Reading an antibody interface on an Lrp family regulator

The starting design is an antibody Fv that sits against a DNA-binding Lrp family transcriptional regulator, mainly through its heavy-chain loops. All structures here are computed, and each outcome is a prediction from the modelled interface rather than a measurement.

Target: MKPIFVQLQCEPGKTYDVADAIYKTELVSELYSTSGEYDLLLKVYLPQEEDIGKFINQNIVNIPGIVRSLTTLTFTAF

Starting design: VH: QITLKESGPTLVKPTQTLTLTCTVSGFSLAYHNIHWIRQPPGKALEWLGVIYLDGDKYYNAAFMSRLTITKDNSKNQVVLTMNNMDPVDTATYYCARERALGHPIAYWGQGTLVTVSS VL: DIQMTQSPSSLSASVGDRVTITCKASQDISDYLAWYQQKPGKAPKLLIYDASTRHTGVPDRFSGSGYGTDFTFTISSLQPEDIATYFCQQYYSLPYTFGQGTKLEIK

Binder residues are marked HC (heavy chain) or LC (light chain) and numbered sequentially along each; unmarked residues are the target's. HC Y31 lies against a largely hydrophobic patch around L27, L46 and F55, while CDR-H2 covers M1 and Y45. CDR-H3 runs past Y23, E26 and S29, and LC Y49 reaches Y23. Each candidate is made from, and compared with, the best design so far, called the parent.

1. HC G102F adds an aromatic ring where a CDR-H3 glycine makes no stable target contact. Predicted affinity increases over the parent, and the mutation is kept. The ring rests against Y45, probably burying enough nonpolar surface to outweigh two losses: the HC L53 contact with P47 and the HC R99 hydrogen bond to the Y23 backbone.

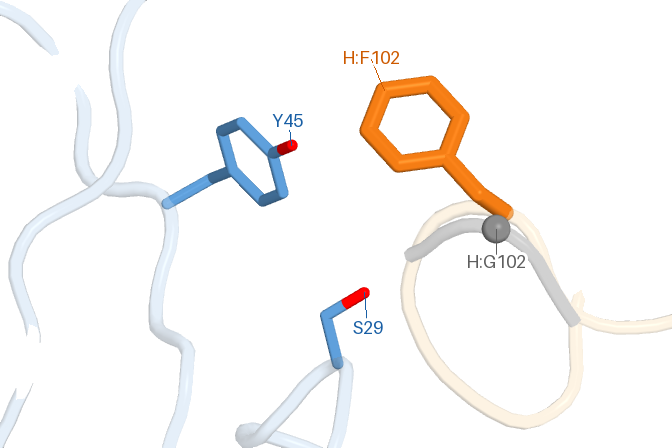
HC G102F near S29 and Y45, with the old side chain gray, the new one orange and target residues blue. Here and below, any dashes link polar atoms that lie close in one sampled model; the discussion ignores those that don't recur across predictions.

2. HC D54Y, HC R97S and LC Y49W replace residues that respectively touch M1, form a salt bridge with E26 and graze Y23. Together they are expected to weaken binding greatly. No reliable pose emerges. Removing the positive charge beside E26 is a plausible cause, though the three effects cannot be separated.

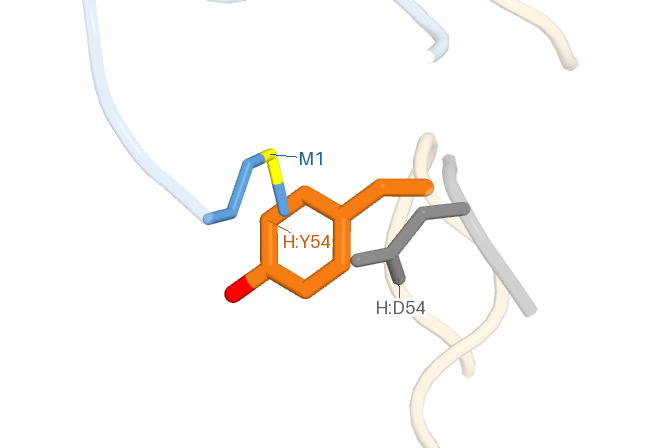
HC D54Y near M1, with the candidate laid onto the parent's pose.

3. HC A100K puts a long, charged side chain where a CDR-H3 alanine sits against E26. For predicted binding, this is very harmful. The candidate cannot be placed on the target with confidence. Lysine beside glutamate looks attractive, but the site may suit only a small residue.

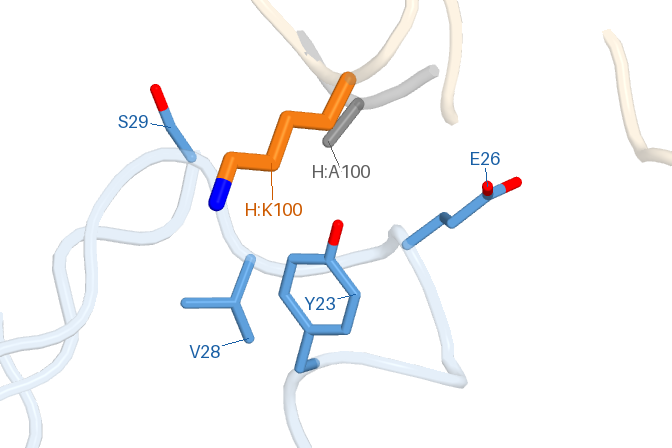
HC A100K with Y23, E26, V28 and S29.

4. LC Y32K and LC H55Y alter CDR-L1 and CDR-L2 residues that have no lasting target contact. In silico, affinity improves over the parent, and both are carried forward. Neither new residue engages the target, although HC R99 regains its hydrogen bond to the Y23 backbone. The benefit may be indirect.

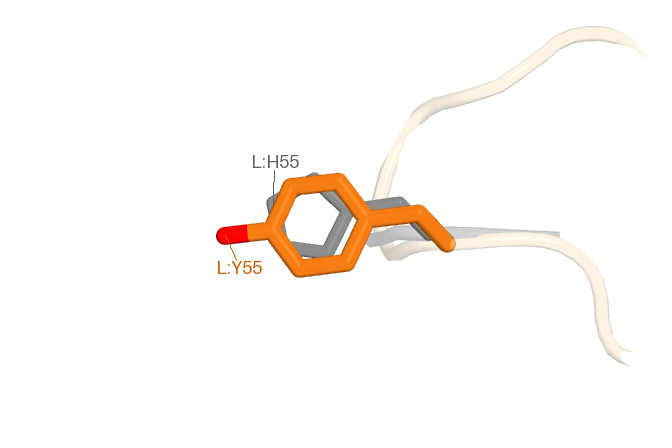
LC H55Y, with no target residue close enough to draw.

5. HC Y52D swaps a CDR-H2 tyrosine, which in this parent leans on M1, for a short acid. Predicted affinity decreases sharply, and the model finds no dependable pose. Methionine packs well against aromatic rings, and aspartate is probably a poor substitute for that broad surface.

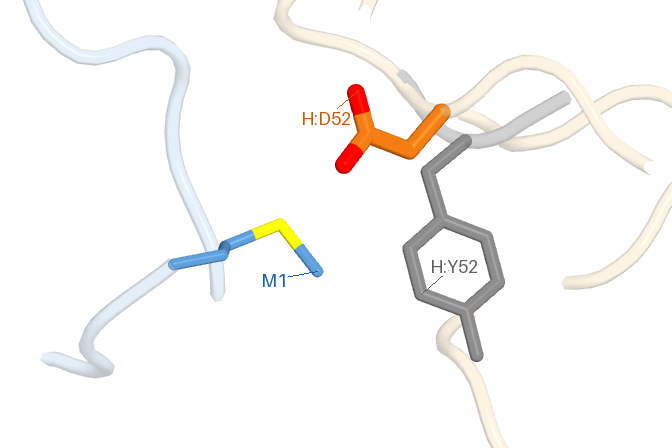
HC Y52D beside M1.

6. HC Y31V and LC Y49D remove two tyrosines. The first, in CDR-H1, touches L27, L46, P47, E50 and F55 and hydrogen-bonds to E50; the second, in the framework, hydrogen-bonds to Y23. The pair is expected to weaken binding. Valine only brushes L27, L46 and F55, aspartate makes no stable contact, and HC R99 loses its Y23 hydrogen bond and E26 contact. Both replacements seem too short.

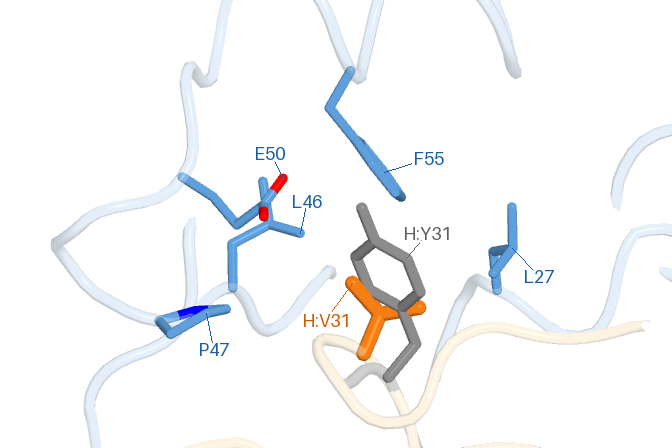
HC Y31V with L27, L46, P47, E50 and F55.

7. HC F102L trades the ring lying on Y45 for a branched aliphatic side chain. The mutation is harmful to modelled binding. Leucine still reaches Y45, and HC L101 gains contact with M1, so the loss may reflect a better fit between two aromatic rings.

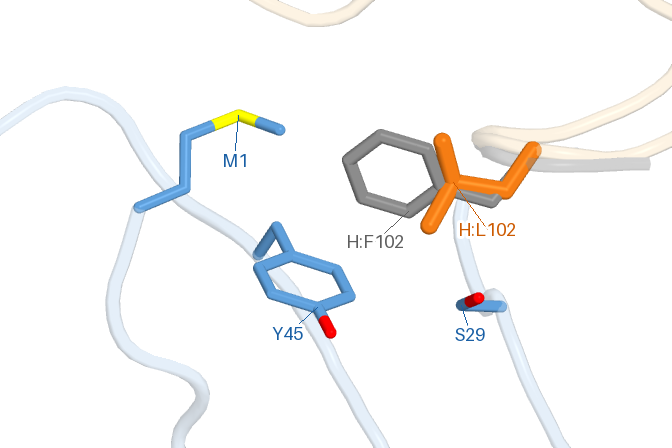
HC F102L with M1, S29 and Y45.

8. HC Y107R replaces a CDR-H3 tyrosine that both lies against E26 and hydrogen-bonds to it. Computed affinity declines relative to the parent, even though arginine forms a salt bridge with E26. Since HC R97 already pairs with that charge, another cation may add less than the ring's packing provides.

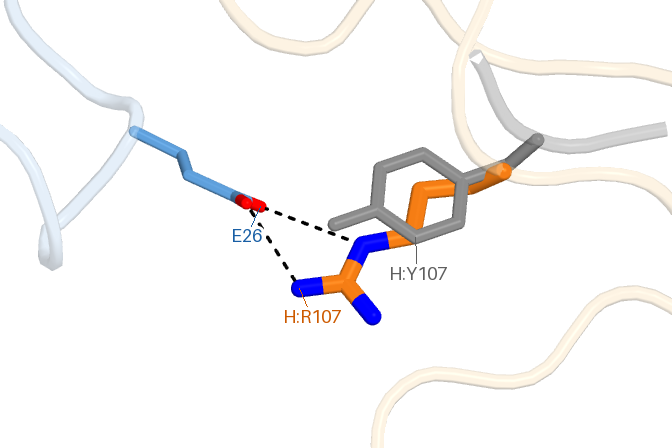
HC Y107R beside E26.

9. HC L101P changes a CDR-H3 leucine that touches Y45 and hydrogen-bonds through its backbone to S29. Predicted affinity increases, making this candidate the parent. Proline keeps both interactions and adds contact with L27. Its ring restricts the backbone and may also hold the loop in a suitable shape.

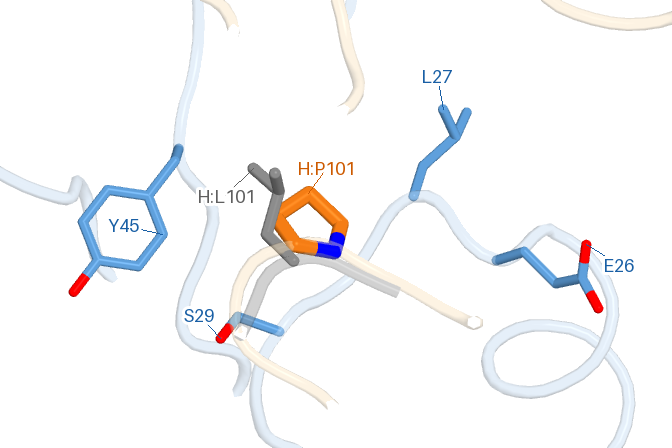
HC L101P with E26, L27, S29 and Y45.

10. HC Y31M, HC R99W and HC A100N change the tyrosine on the hydrophobic patch, the arginine along Y23 and E26, and the alanine against E26. They are expected to weaken binding substantially. The pose shifts: methionine keeps L27, L46 and F55 but loses P47 and E50, and tryptophan only skims Y23 and E26. Asparagine adds a hydrogen bond to the L27 backbone, apparently too little to compensate.

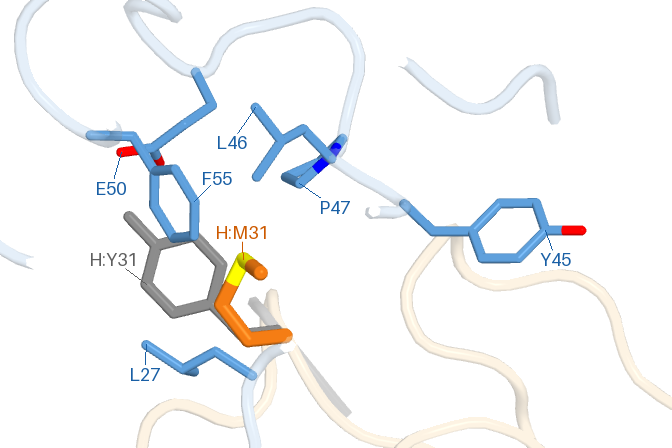
HC Y31M with L27, Y45, L46, P47, E50 and F55.

11. HC A30V enlarges a CDR-H1 alanine that grazes P47, while LC S30D and LC Y96W change residues without stable target contacts. The combination benefits predicted binding, and all three are kept. Valine settles against P47 as HC Y31 loses that contact; the light-chain pair still does not engage. Better nonpolar packing is plausible, but no mutation can be credited alone.

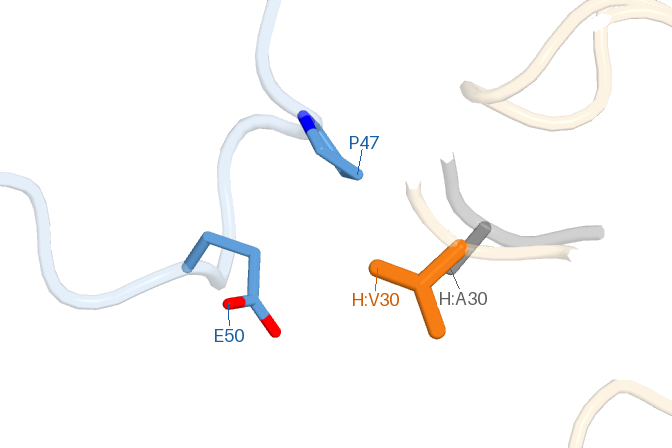
HC A30V near P47 and E50.

12. HC R97Q and HC R99H replace two CDR-H3 arginines, the first salt-bridged to E26 and the second lying along Y23 and E26. In silico, affinity falls far below the parent's, with no trustworthy pose. Glutamine is neutral and histidine mostly so, which probably leaves E26 without a charge partner.

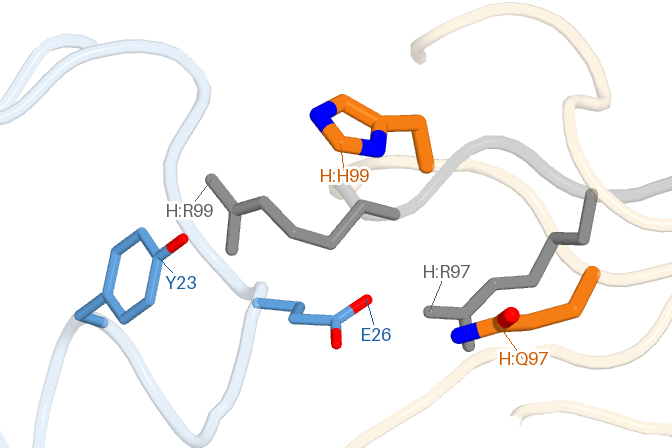
HC R99H and HC R97Q with Y23 and E26.

13. HC D54E, HC A100K and HC P101L alter residues touching M1, E26 and L27 respectively, the last also bonded to S29. Predicted affinity decreases steeply. Glutamate keeps M1, lysine meets S29 instead of E26, and leucine keeps the S29 bond but exchanges L27 for Y45. LC T56 gains a hydrogen bond to Y23, yet HC Y52, HC R99 and HC H103 each lose packing, suggesting that the loops fit less well.

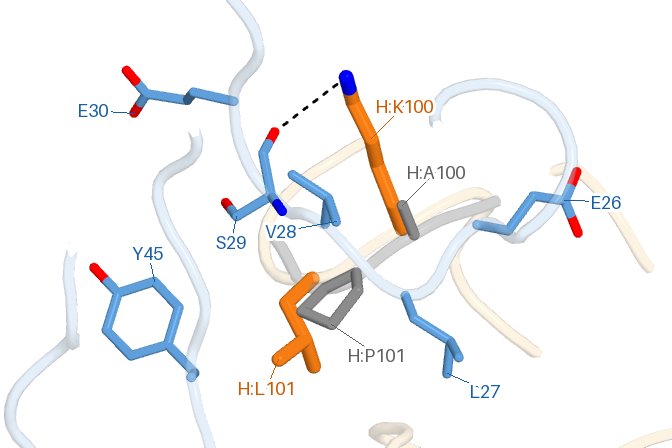
HC P101L and HC A100K with E26, L27, S29 and Y45.

14. HC Y52I replaces the ring on M1 with a branched hydrophobic side chain. This is expected to weaken binding. Isoleucine makes no consistent target contact, so hydrophobicity alone seems insufficient without tyrosine's reach and flat face.

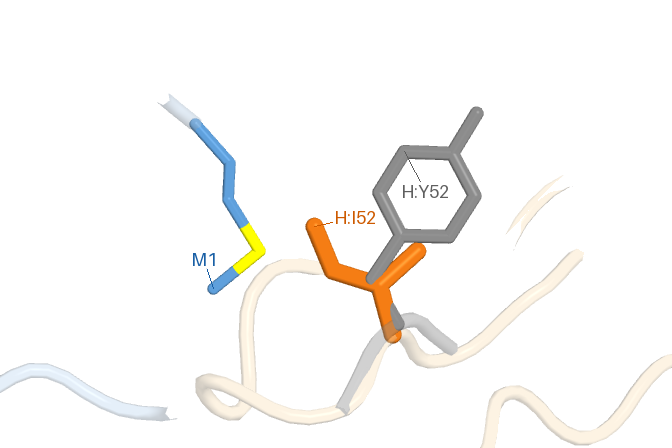
HC Y52I beside M1.

15. HC Y31I, HC Y52D and HC D54E change the tyrosine on L27, L46, E50 and F55, plus two residues touching M1. The set is very harmful to computed binding. Isoleucine retains only L27, and HC V30 loses P47. Both acids touch M1, and glutamate adds P47 and a hydrogen bond to the Q48 backbone, but these gains probably cannot replace two aromatic rings.

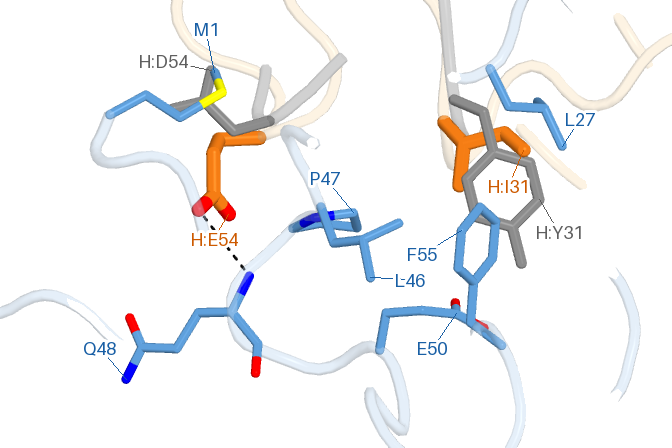
HC Y31I and HC D54E with M1, L27, L46, P47, Q48, E50 and F55.

16. HC Y31I and HC F102G remove the ring on the hydrophobic patch and the ring that now spans M1 and Y45. Modelled affinity declines greatly relative to the parent. Isoleucine holds only L27 and F55, and glycine makes no lasting contact. New contacts from HC N33, HC D54 and HC P101 apparently cannot offset the lost packing and E50 hydrogen bond.

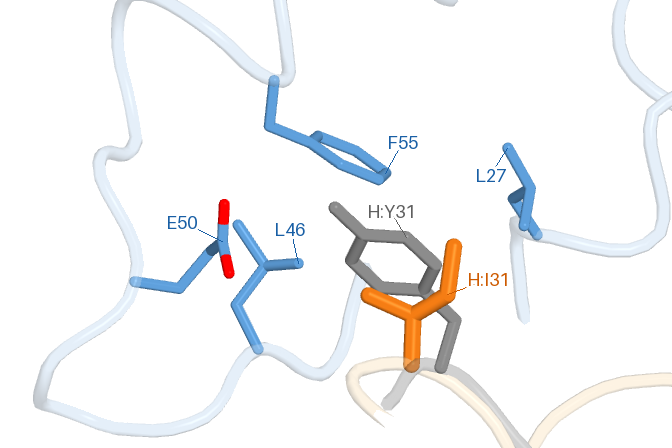
HC Y31I with L27, L46, E50 and F55.

17. HC I105L changes a CDR-H3 residue with no stable target contact. Predicted affinity is about the same, and the parent stays. Leucine does not engage the target either, as seems reasonable for a conservative swap off the contact surface.

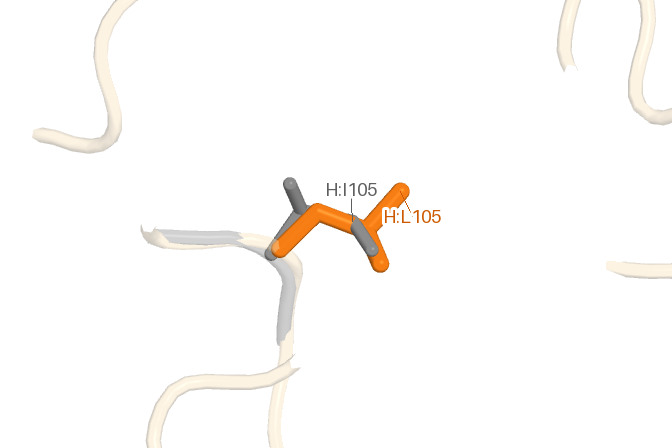
HC I105L, with no target residue close enough to draw.

The best design overall is candidate 11, carrying HC A30V, HC L101P, HC G102F, LC S30D, LC Y32K, LC H55Y and LC Y96W. It is predicted to bind far better than the start, with a confidently modelled interface.

Final design: VH: QITLKESGPTLVKPTQTLTLTCTVSGFSLVYHNIHWIRQPPGKALEWLGVIYLDGDKYYNAAFMSRLTITKDNSKNQVVLTMNNMDPVDTATYYCARERAPFHPIAYWGQGTLVTVSS VL: DIQMTQSPSSLSASVGDRVTITCKASQDIDDKLAWYQQKPGKAPKLLIYDASTRYTGVPDRFSGSGYGTDFTFTISSLQPEDIATYFCQQYYSLPWTFGQGTKLEIK

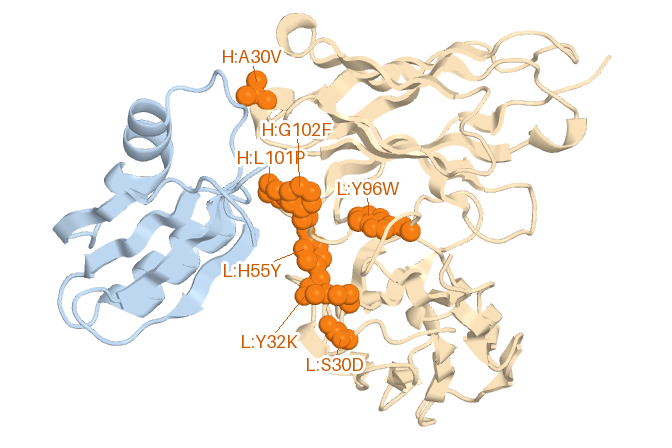
The whole final complex, with the target pale blue, the binder pale orange and side chains that differ from the start as orange spheres.

Against this target, the predictions favor aromatic rings on the nonpolar surfaces: tyrosine at HC 31 to cover L27, L46 and F55 while bonding to E50, tyrosine at HC 52 on M1, and phenylalanine at HC 102 across M1 and Y45. Around E26 they favor the HC R97 salt bridge, HC R99 alongside, a small alanine at HC 100 and tyrosine at HC 107, although the evidence for both arginines and for HC Y31 comes from combined mutations. Proline suits HC 101, which joins HC H103 in hydrogen-bonding to S29. The predictions argue against replacing the interface rings with aliphatic or acidic residues, enlarging HC 100, removing the arginines, or adding positive charge simply because E26 is near.